# A nanobody against a Bacteroidota CBS domain-containing protein

## The starting interface

The starting design is a 124-residue nanobody that sits on a CBS domain-containing protein from Bacteroidota, mainly through CDR3. The structures and binding effects described here may be plausible, but all are predicted and none is measured.

Target: MNFTPKRVLENPHDVKPYPSVEQYMTKQLIVFTPEQNIEEAMEVLVEKKISGAPVVNEDGDLVGMLSEKDCLHVILESRYLNYPASQGKVRDYMTKAVSSISSDKDVVEVAMLFENSSFRRYPITKNGKLIGQVSRRDILRAAVDLSSTTW

Starting nanobody: QVQLQQSGGGLVQAGGSLRLSCAASGRTSDIYAVGWFRQAPGKEREFVGGIFWSDGSTTYADSVRGRFTISRDDAKATVYLQMNSLKPEDTAVYYCATTSYYSRNLGGIPYSIWGQGTQVTVSS

The two are predicted to dock like this:
């Protein structure tokens, strides 16, 4: 008797696109550089109460991630392995294989990535350049905003 | 978004002083730091010094430490580079730039918004 309205099944003229991840990402980031002293980087992680941060070069390329786990290797090498603890650099300890998200993803695509991974956050890149970071909380905020739309 | 307008500069004799200005307008709440850079002809751009937007703390390249001072006028959203005891080696185009990134290595991070540049020429 009653038809289901076609508006959700039609072309995009009837449905607004999902917001870009850029709309919800954090643009003001704590970052490290590859040449930065590793002990200084450890102080920043402790002071800022963060578990890790992206490593970026002067050109803006995302070249790694430095985590508190990476930094614990510094302590183990210097104290228990009798390894010289002098002037180590972030590049010597950082994780180079970084999982990042392209800036052209929408918030639903990013939500699906979080559902299928253990990562709590992803760096966002555009043409290999770091432009921001997104967390599960950012995506939750997007979901709340979408659910507040009524018809 | 942030826009930067530079002013100051010019010709000065060695030993003299100049003051450069970098006025920020627009979405200045996105600024973590302002950096000063310079580029001499045929040379790579080099970091001169920077100032953190929130607390006004500063850092300087070794080549200018003790001679250059960076300051900020909060009311005008303007950053200044006071250059004293100028040397011919200081001759360059000077740029201010902003970053939304926090790092203790202000010279090694990317800057996204750049001023137009101001020529400084120091004669012997």

Numbering is sequential along each chain, with no antibody scheme. Binder S100 to Y102 run along the target loop from K27 to V31, and binder R104 forms salt bridges with target E43 and E47 on a helix. From CDR1, S29 and D30 make backbone hydrogen bonds to target Q28. Each step mutates the parent, the best binder so far, and is compared with it.

## CDR1 and the rim near target Q28

Step 1, Y32Q+I109F, is computed to be strongly unfavorable. In the parent, Y32 only grazes target Q28, and I109 in CDR3 brushes target V31, T33 and E58. The variant has no reliable pose, and neither mutation can be singled out.

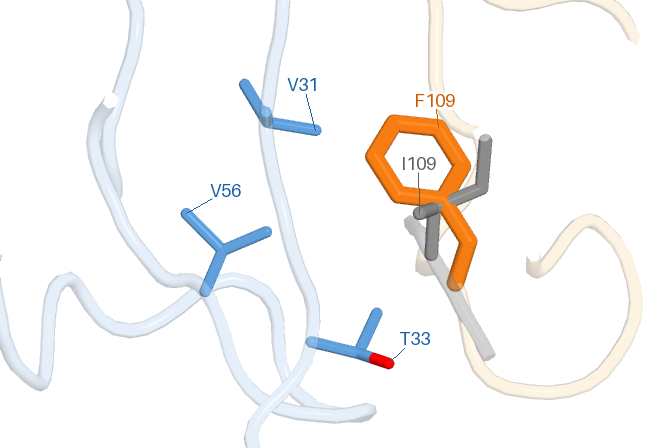
I109F near target V31, T33 and V56, with the old side chain gray, the new one orange and target residues blue. In every panel, a dashed line is a polar contact in that particular model; a bond that most other predictions lack is treated as absent in the text.

In step 2, Y32P is also computed to be highly unfavorable, and the placement becomes uncertain. Since the tyrosine has so little contact to lose, proline's rigid backbone may be distorting CDR1.

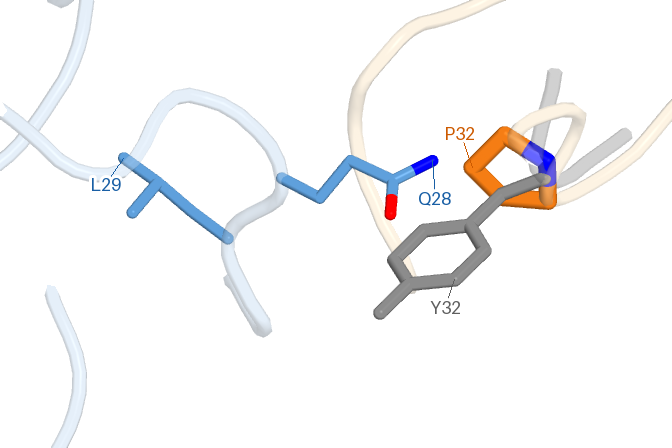
Y32P near target Q28 and L29.

Step 3 makes S29M, which is computed to be unfavorable. The backbone hydrogen bond to target Q28 survives, and the longer, nonpolar side chain finds no new partner. The contacts do not explain the decline.

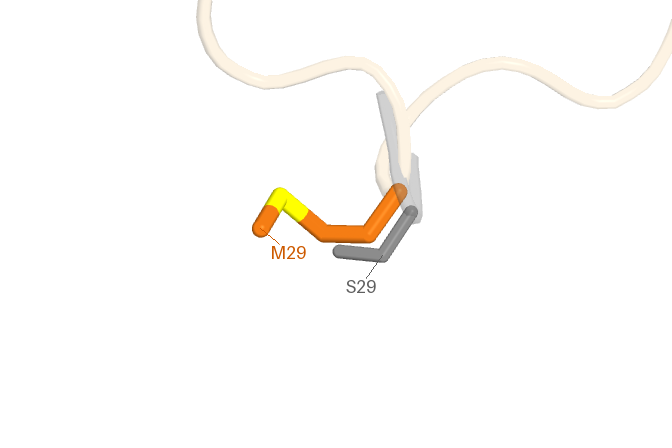
S29M, with no target residue close enough to be drawn.

For D30H in step 4, the change is computed to be very unfavorable. The parent's aspartate makes a backbone hydrogen bond to target Q28, whereas the variant cannot be placed with confidence. Losing a negative charge near target K27 may contribute.

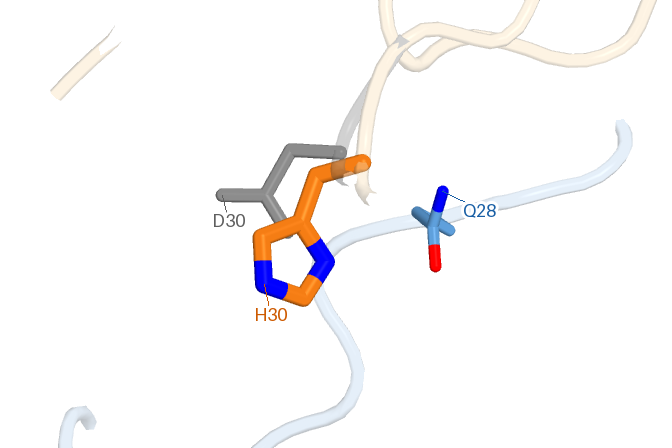
D30H laid onto the parent's pose, beside target Q28.

## CDR3 along target K27 to V31

Step 5 combines S100T+Y102P and is computed to be strongly unfavorable, with no dependable pose. In the parent, S100 hydrogen-bonds to the backbone of target K27 and L29, while Y102 pairs its backbone with target L29 and V31 and rests against I30 and K48. Proline lacks the amide hydrogen used in such pairing, which makes it the likelier cause.

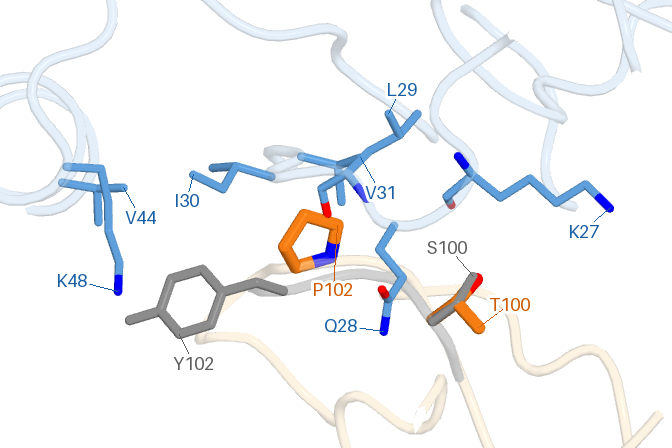
S100T+Y102P laid onto the parent's pose, with target K27 to V31, V44 and K48.

I31N+Y102D, step 6, is computed to be markedly unfavorable, and again the pose is unresolved. Binder I31 only skims target Q28. At 102, a short, charged side chain replaces the ring lying on target I30 and K48, probably a poor fit, though the two mutations are not separated.

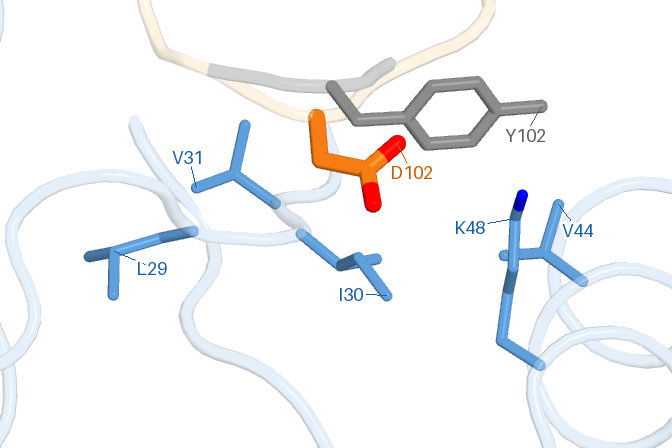
Y102D laid onto the parent's pose, near target L29, I30, V31, V44 and K48.

Step 7, I31S+Y102W, is computed to be favorable. Serine stays as marginal to target Q28 as isoleucine was. Tryptophan keeps the backbone pairing and the packing on target I30 and K48, and also reaches V44. Wider nonpolar coverage is a plausible reason, although I31S may share the credit. Both mutations enter the parent.

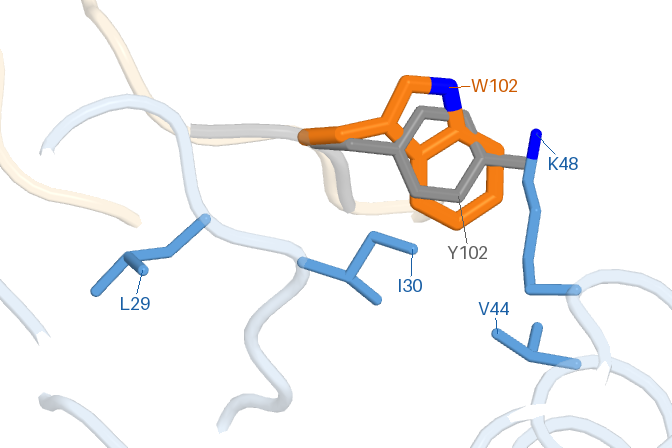
Y102W among target L29, I30, V44 and K48.

In step 8, Y101F is computed to be strongly unfavorable. The parent's tyrosine sits against target L29, V31, V56 and L130 and hydrogen-bonds to the L130 backbone. Phenylalanine lacks the hydroxyl, but without a trustworthy pose for the variant, the decline cannot be pinned on that bond.

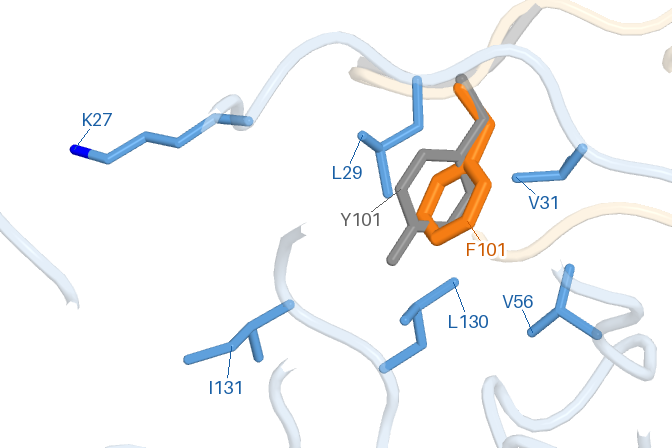
Y101F laid onto the parent's pose, near target L29, V31, V56 and L130.

## CDR3 near target T33 and V56 to G60

P110Y in step 9 is computed to be unfavorable. Proline lies on target V56 and G60, whereas tyrosine leaves V56 and lies on E58, D59 and G60. Elsewhere, binder S100 loses its hydrogen bond to target K27 and its packing on Q28, and binder Y101 lets go of target L29. The bulky ring appears to shift CDR3.

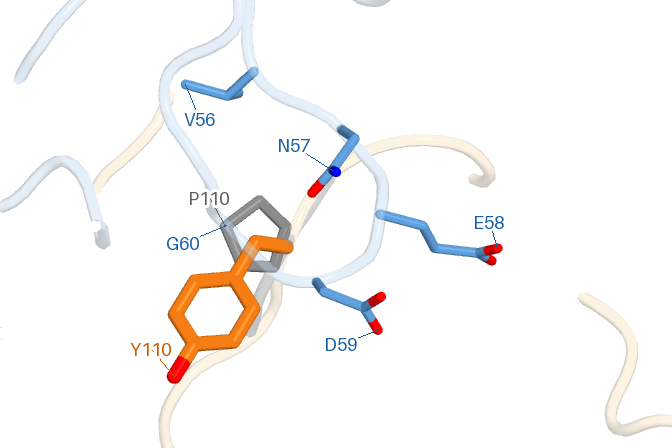
P110Y beside target V56 to G60.

Step 10, N105Q+P110M, is computed to be highly unfavorable and yields no credible pose. It lengthens the asparagine that touches and hydrogen-bonds to target T33, and replaces the proline on target V56 and G60 with a flexible chain. Either could disturb the fit.

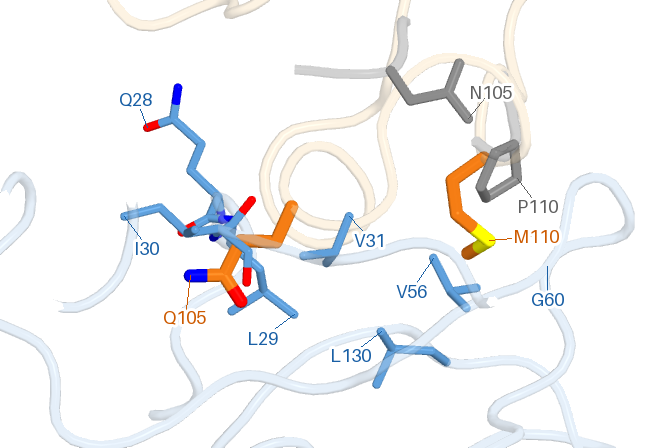
N105Q+P110M laid onto the parent's pose, with target L29, V31, V56 and G60 among the residues drawn.

## The center of CDR3 and neighboring CDR1

Step 11 tests S100T alone, and it is computed to be favorable. Threonine keeps the hydrogen bonds to the backbone of target K27 and L29, though the packing on Q28 fades. No new contact at this position explains the gain; the branched side chain may steady the extended backbone. This points further to proline as the problem in step 5. T100 joins the parent.

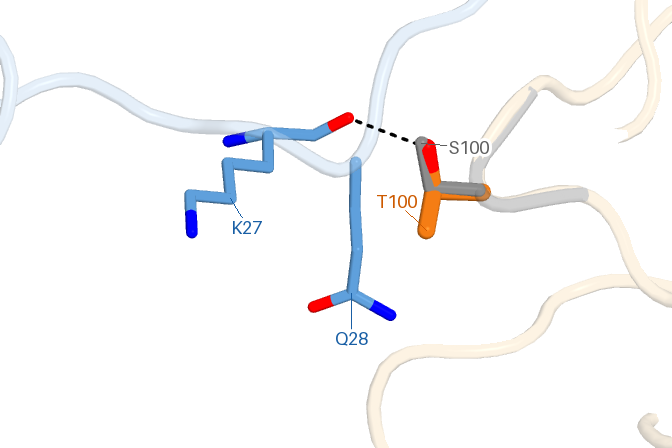
S100T beside target K27 and Q28.

Y101L+W102Y in step 12 is computed to be about neutral. Leucine holds target L29 and V31 but gives up V56, L130 and the hydrogen bond. Tyrosine keeps the backbone pairing and target I30 and K48, but loses V44. The contacts do not show why these losses cost so little. The parent stays.

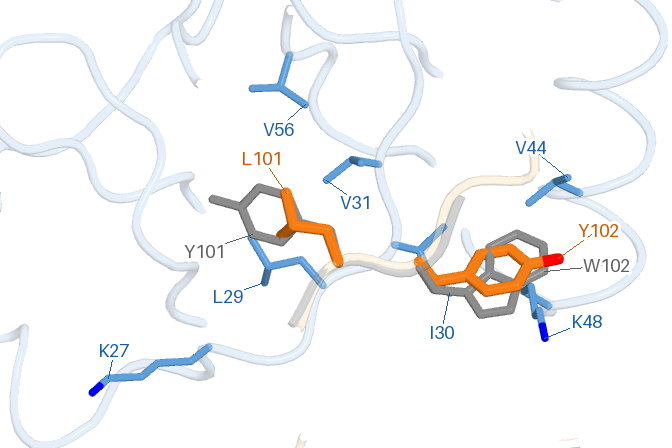
Y101L+W102Y with target L29, I30, V31, V44, K48 and V56.

Step 13 brings D30Y+T100P, computed to be very unfavorable. Y30 only brushes target K27 and Q28, much as D30 brushes Q28 in this parent. Proline loses threonine's hydrogen bonds to target K27 and L29. Packing also disappears between binder Y101 and target L130, binder S103 and target V31, and binder R104 and target E40. Broken backbone pairing probably loosens CDR3, though losing the aspartate may also matter.

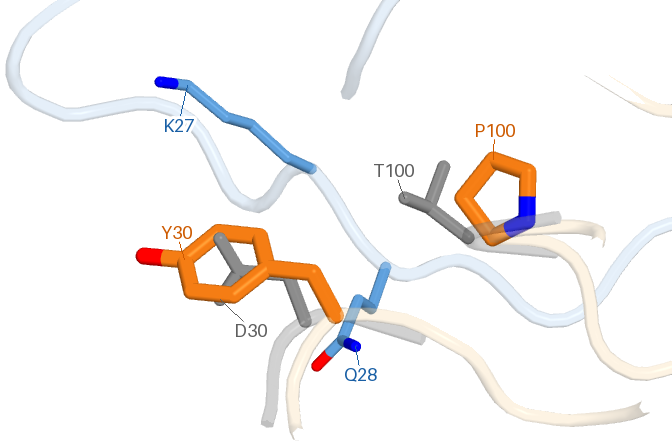
D30Y+T100P beside target K27 and Q28.

In step 14, W102H+P110T is computed to be strongly unfavorable, leaving the pose in doubt. A smaller, more polar ring replaces the one covering target I30, V44 and K48, and the proline on target V56 and G60 goes too. Their separate effects are unknown.

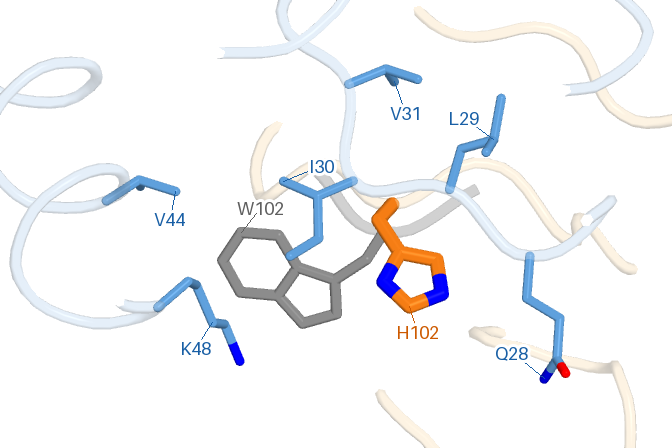
W102H laid onto the parent's pose, near target I30, V44 and K48.

Step 15 repeats Y101F, now beside T100, and it is computed to be essentially neutral. The ring keeps its packing on target L29, V31, V56 and L130 and loses the hydrogen bond. The contrast with step 8 suggests that the hydroxyl's importance depends on its surroundings, perhaps because T100 steadies the loop. The parent is unchanged.

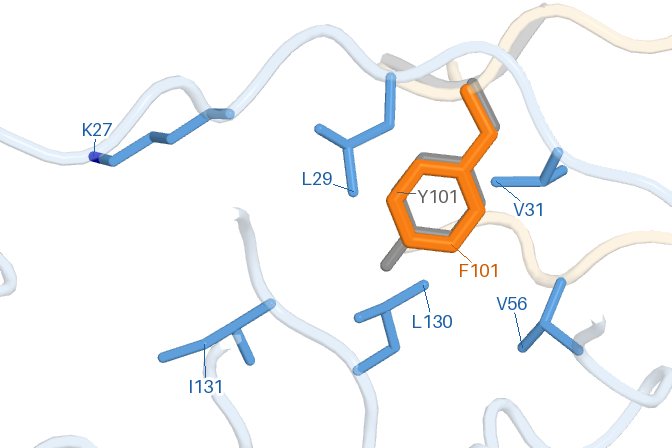
Y101F among target L29, V31, V56 and L130.

N105K, step 16, is computed to be unfavorable. Asparagine touches and hydrogen-bonds to target T33, while lysine leaves it to lie against target Q36 and forms no salt bridge. A short polar side chain seems better matched to this spot.

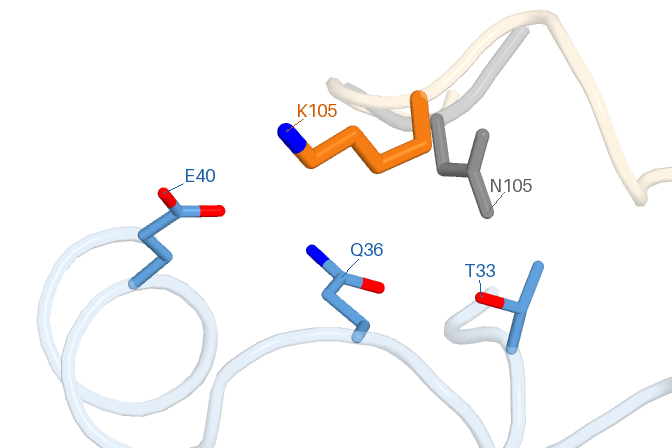
N105K near target T33, Q36 and E40.

With S31R+S103D, step 17 is computed to be markedly unfavorable, and no pose can be trusted. Binder S31 has no lasting target contact in the parent, but S103 nestles against target V31 and hydrogen-bonds to its backbone. A carboxylate may be hard to accommodate there, although the arginine is not ruled out.

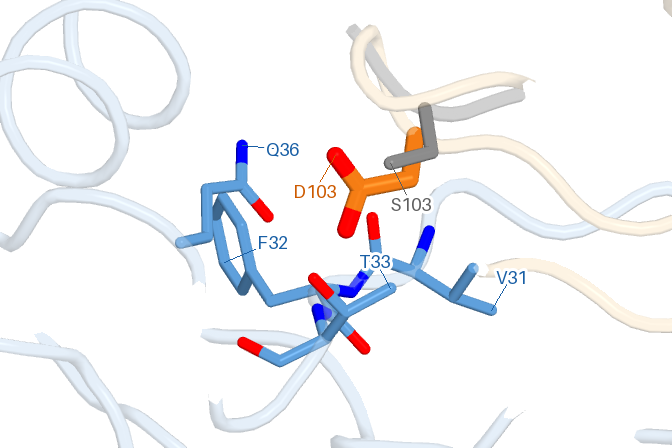
S103D laid onto the parent's pose, near target V31, F32, T33 and Q36.

Step 18, Y32N+Y101F, is computed to be favorable. Y32 lies against target Q28 and L29 in this parent, while asparagine only grazes Q28. F101 keeps the nonpolar packing without the hydrogen bond to target L130. Because Y101F alone is neutral on the same parent, the gain probably comes from Y32N or the combination, though the contacts do not explain it. Both mutations are kept.

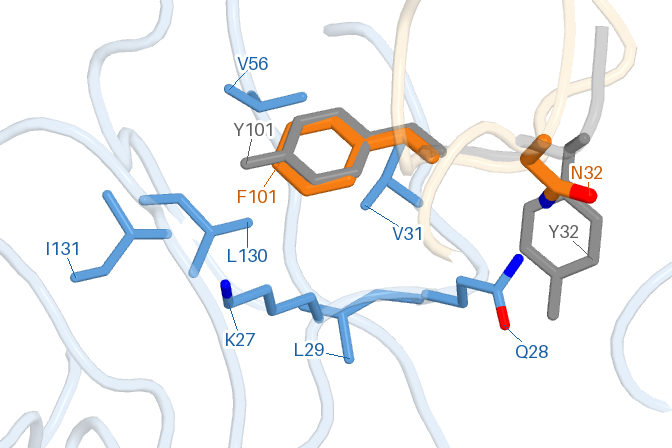
Y32N+Y101F with target Q28, L29, V31, V56 and L130.

## The whole interface

The best design overall carries I31S+Y32N+S100T+Y101F+Y102W. It is predicted to be far better than the start, with a confidently modelled interface in which binder D30 also forms a salt bridge with target K27.

Final nanobody: QVQLQQSGGGLVQAGGSLRLSCAASGRTSDSNAVGWFRQAPGKEREFVGGIFWSDGSTTYADSVRGRFTISRDDAKATVYLQMNSLKPEDTAVYYCATTTFWSRNLGGIPYSIWGQGTQVTVSS

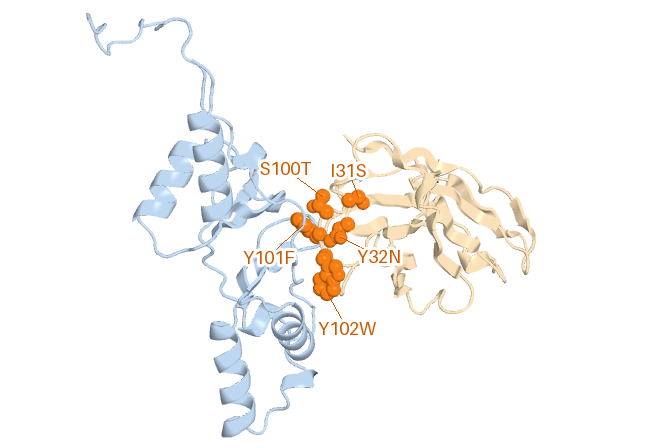
The final complex, with the target pale blue, the binder pale orange and side chains that differ from the start as orange spheres.

The predictions favor a CDR3 that runs along target K27 to V31 and hydrogen-bonds to that backbone. Binder position 100 does best with threonine. Position 101 suits a hydrophobic side chain facing target L29, V31, V56 and L130: tyrosine works, and phenylalanine is tolerated in designs with T100, as is leucine in the one pairing tried. Position 102 suits a large aromatic over target I30 and K48, with tryptophan also reaching V44, though its advantage over tyrosine is not isolated.

Around this core, the predictions favor keeping the binder's small polar S103 and N105 at target V31 and T33, compact P110 on target V56 and G60, and acidic D30 near target K27. Binder R104, at target E43 and E47, and G108, paired with the backbone of target E58, also carry the interface but are never varied. The best design has small polar residues at 31 and 32, although glutamine at 32 fares poorly alongside I109F.

The predictions argue against proline at binder position 32, methionine at 29, lysine at 105 and tyrosine at 110. On evidence from paired mutations only, they also argue against proline at 100 or 102, aspartate at 102 or 103, and histidine at 102.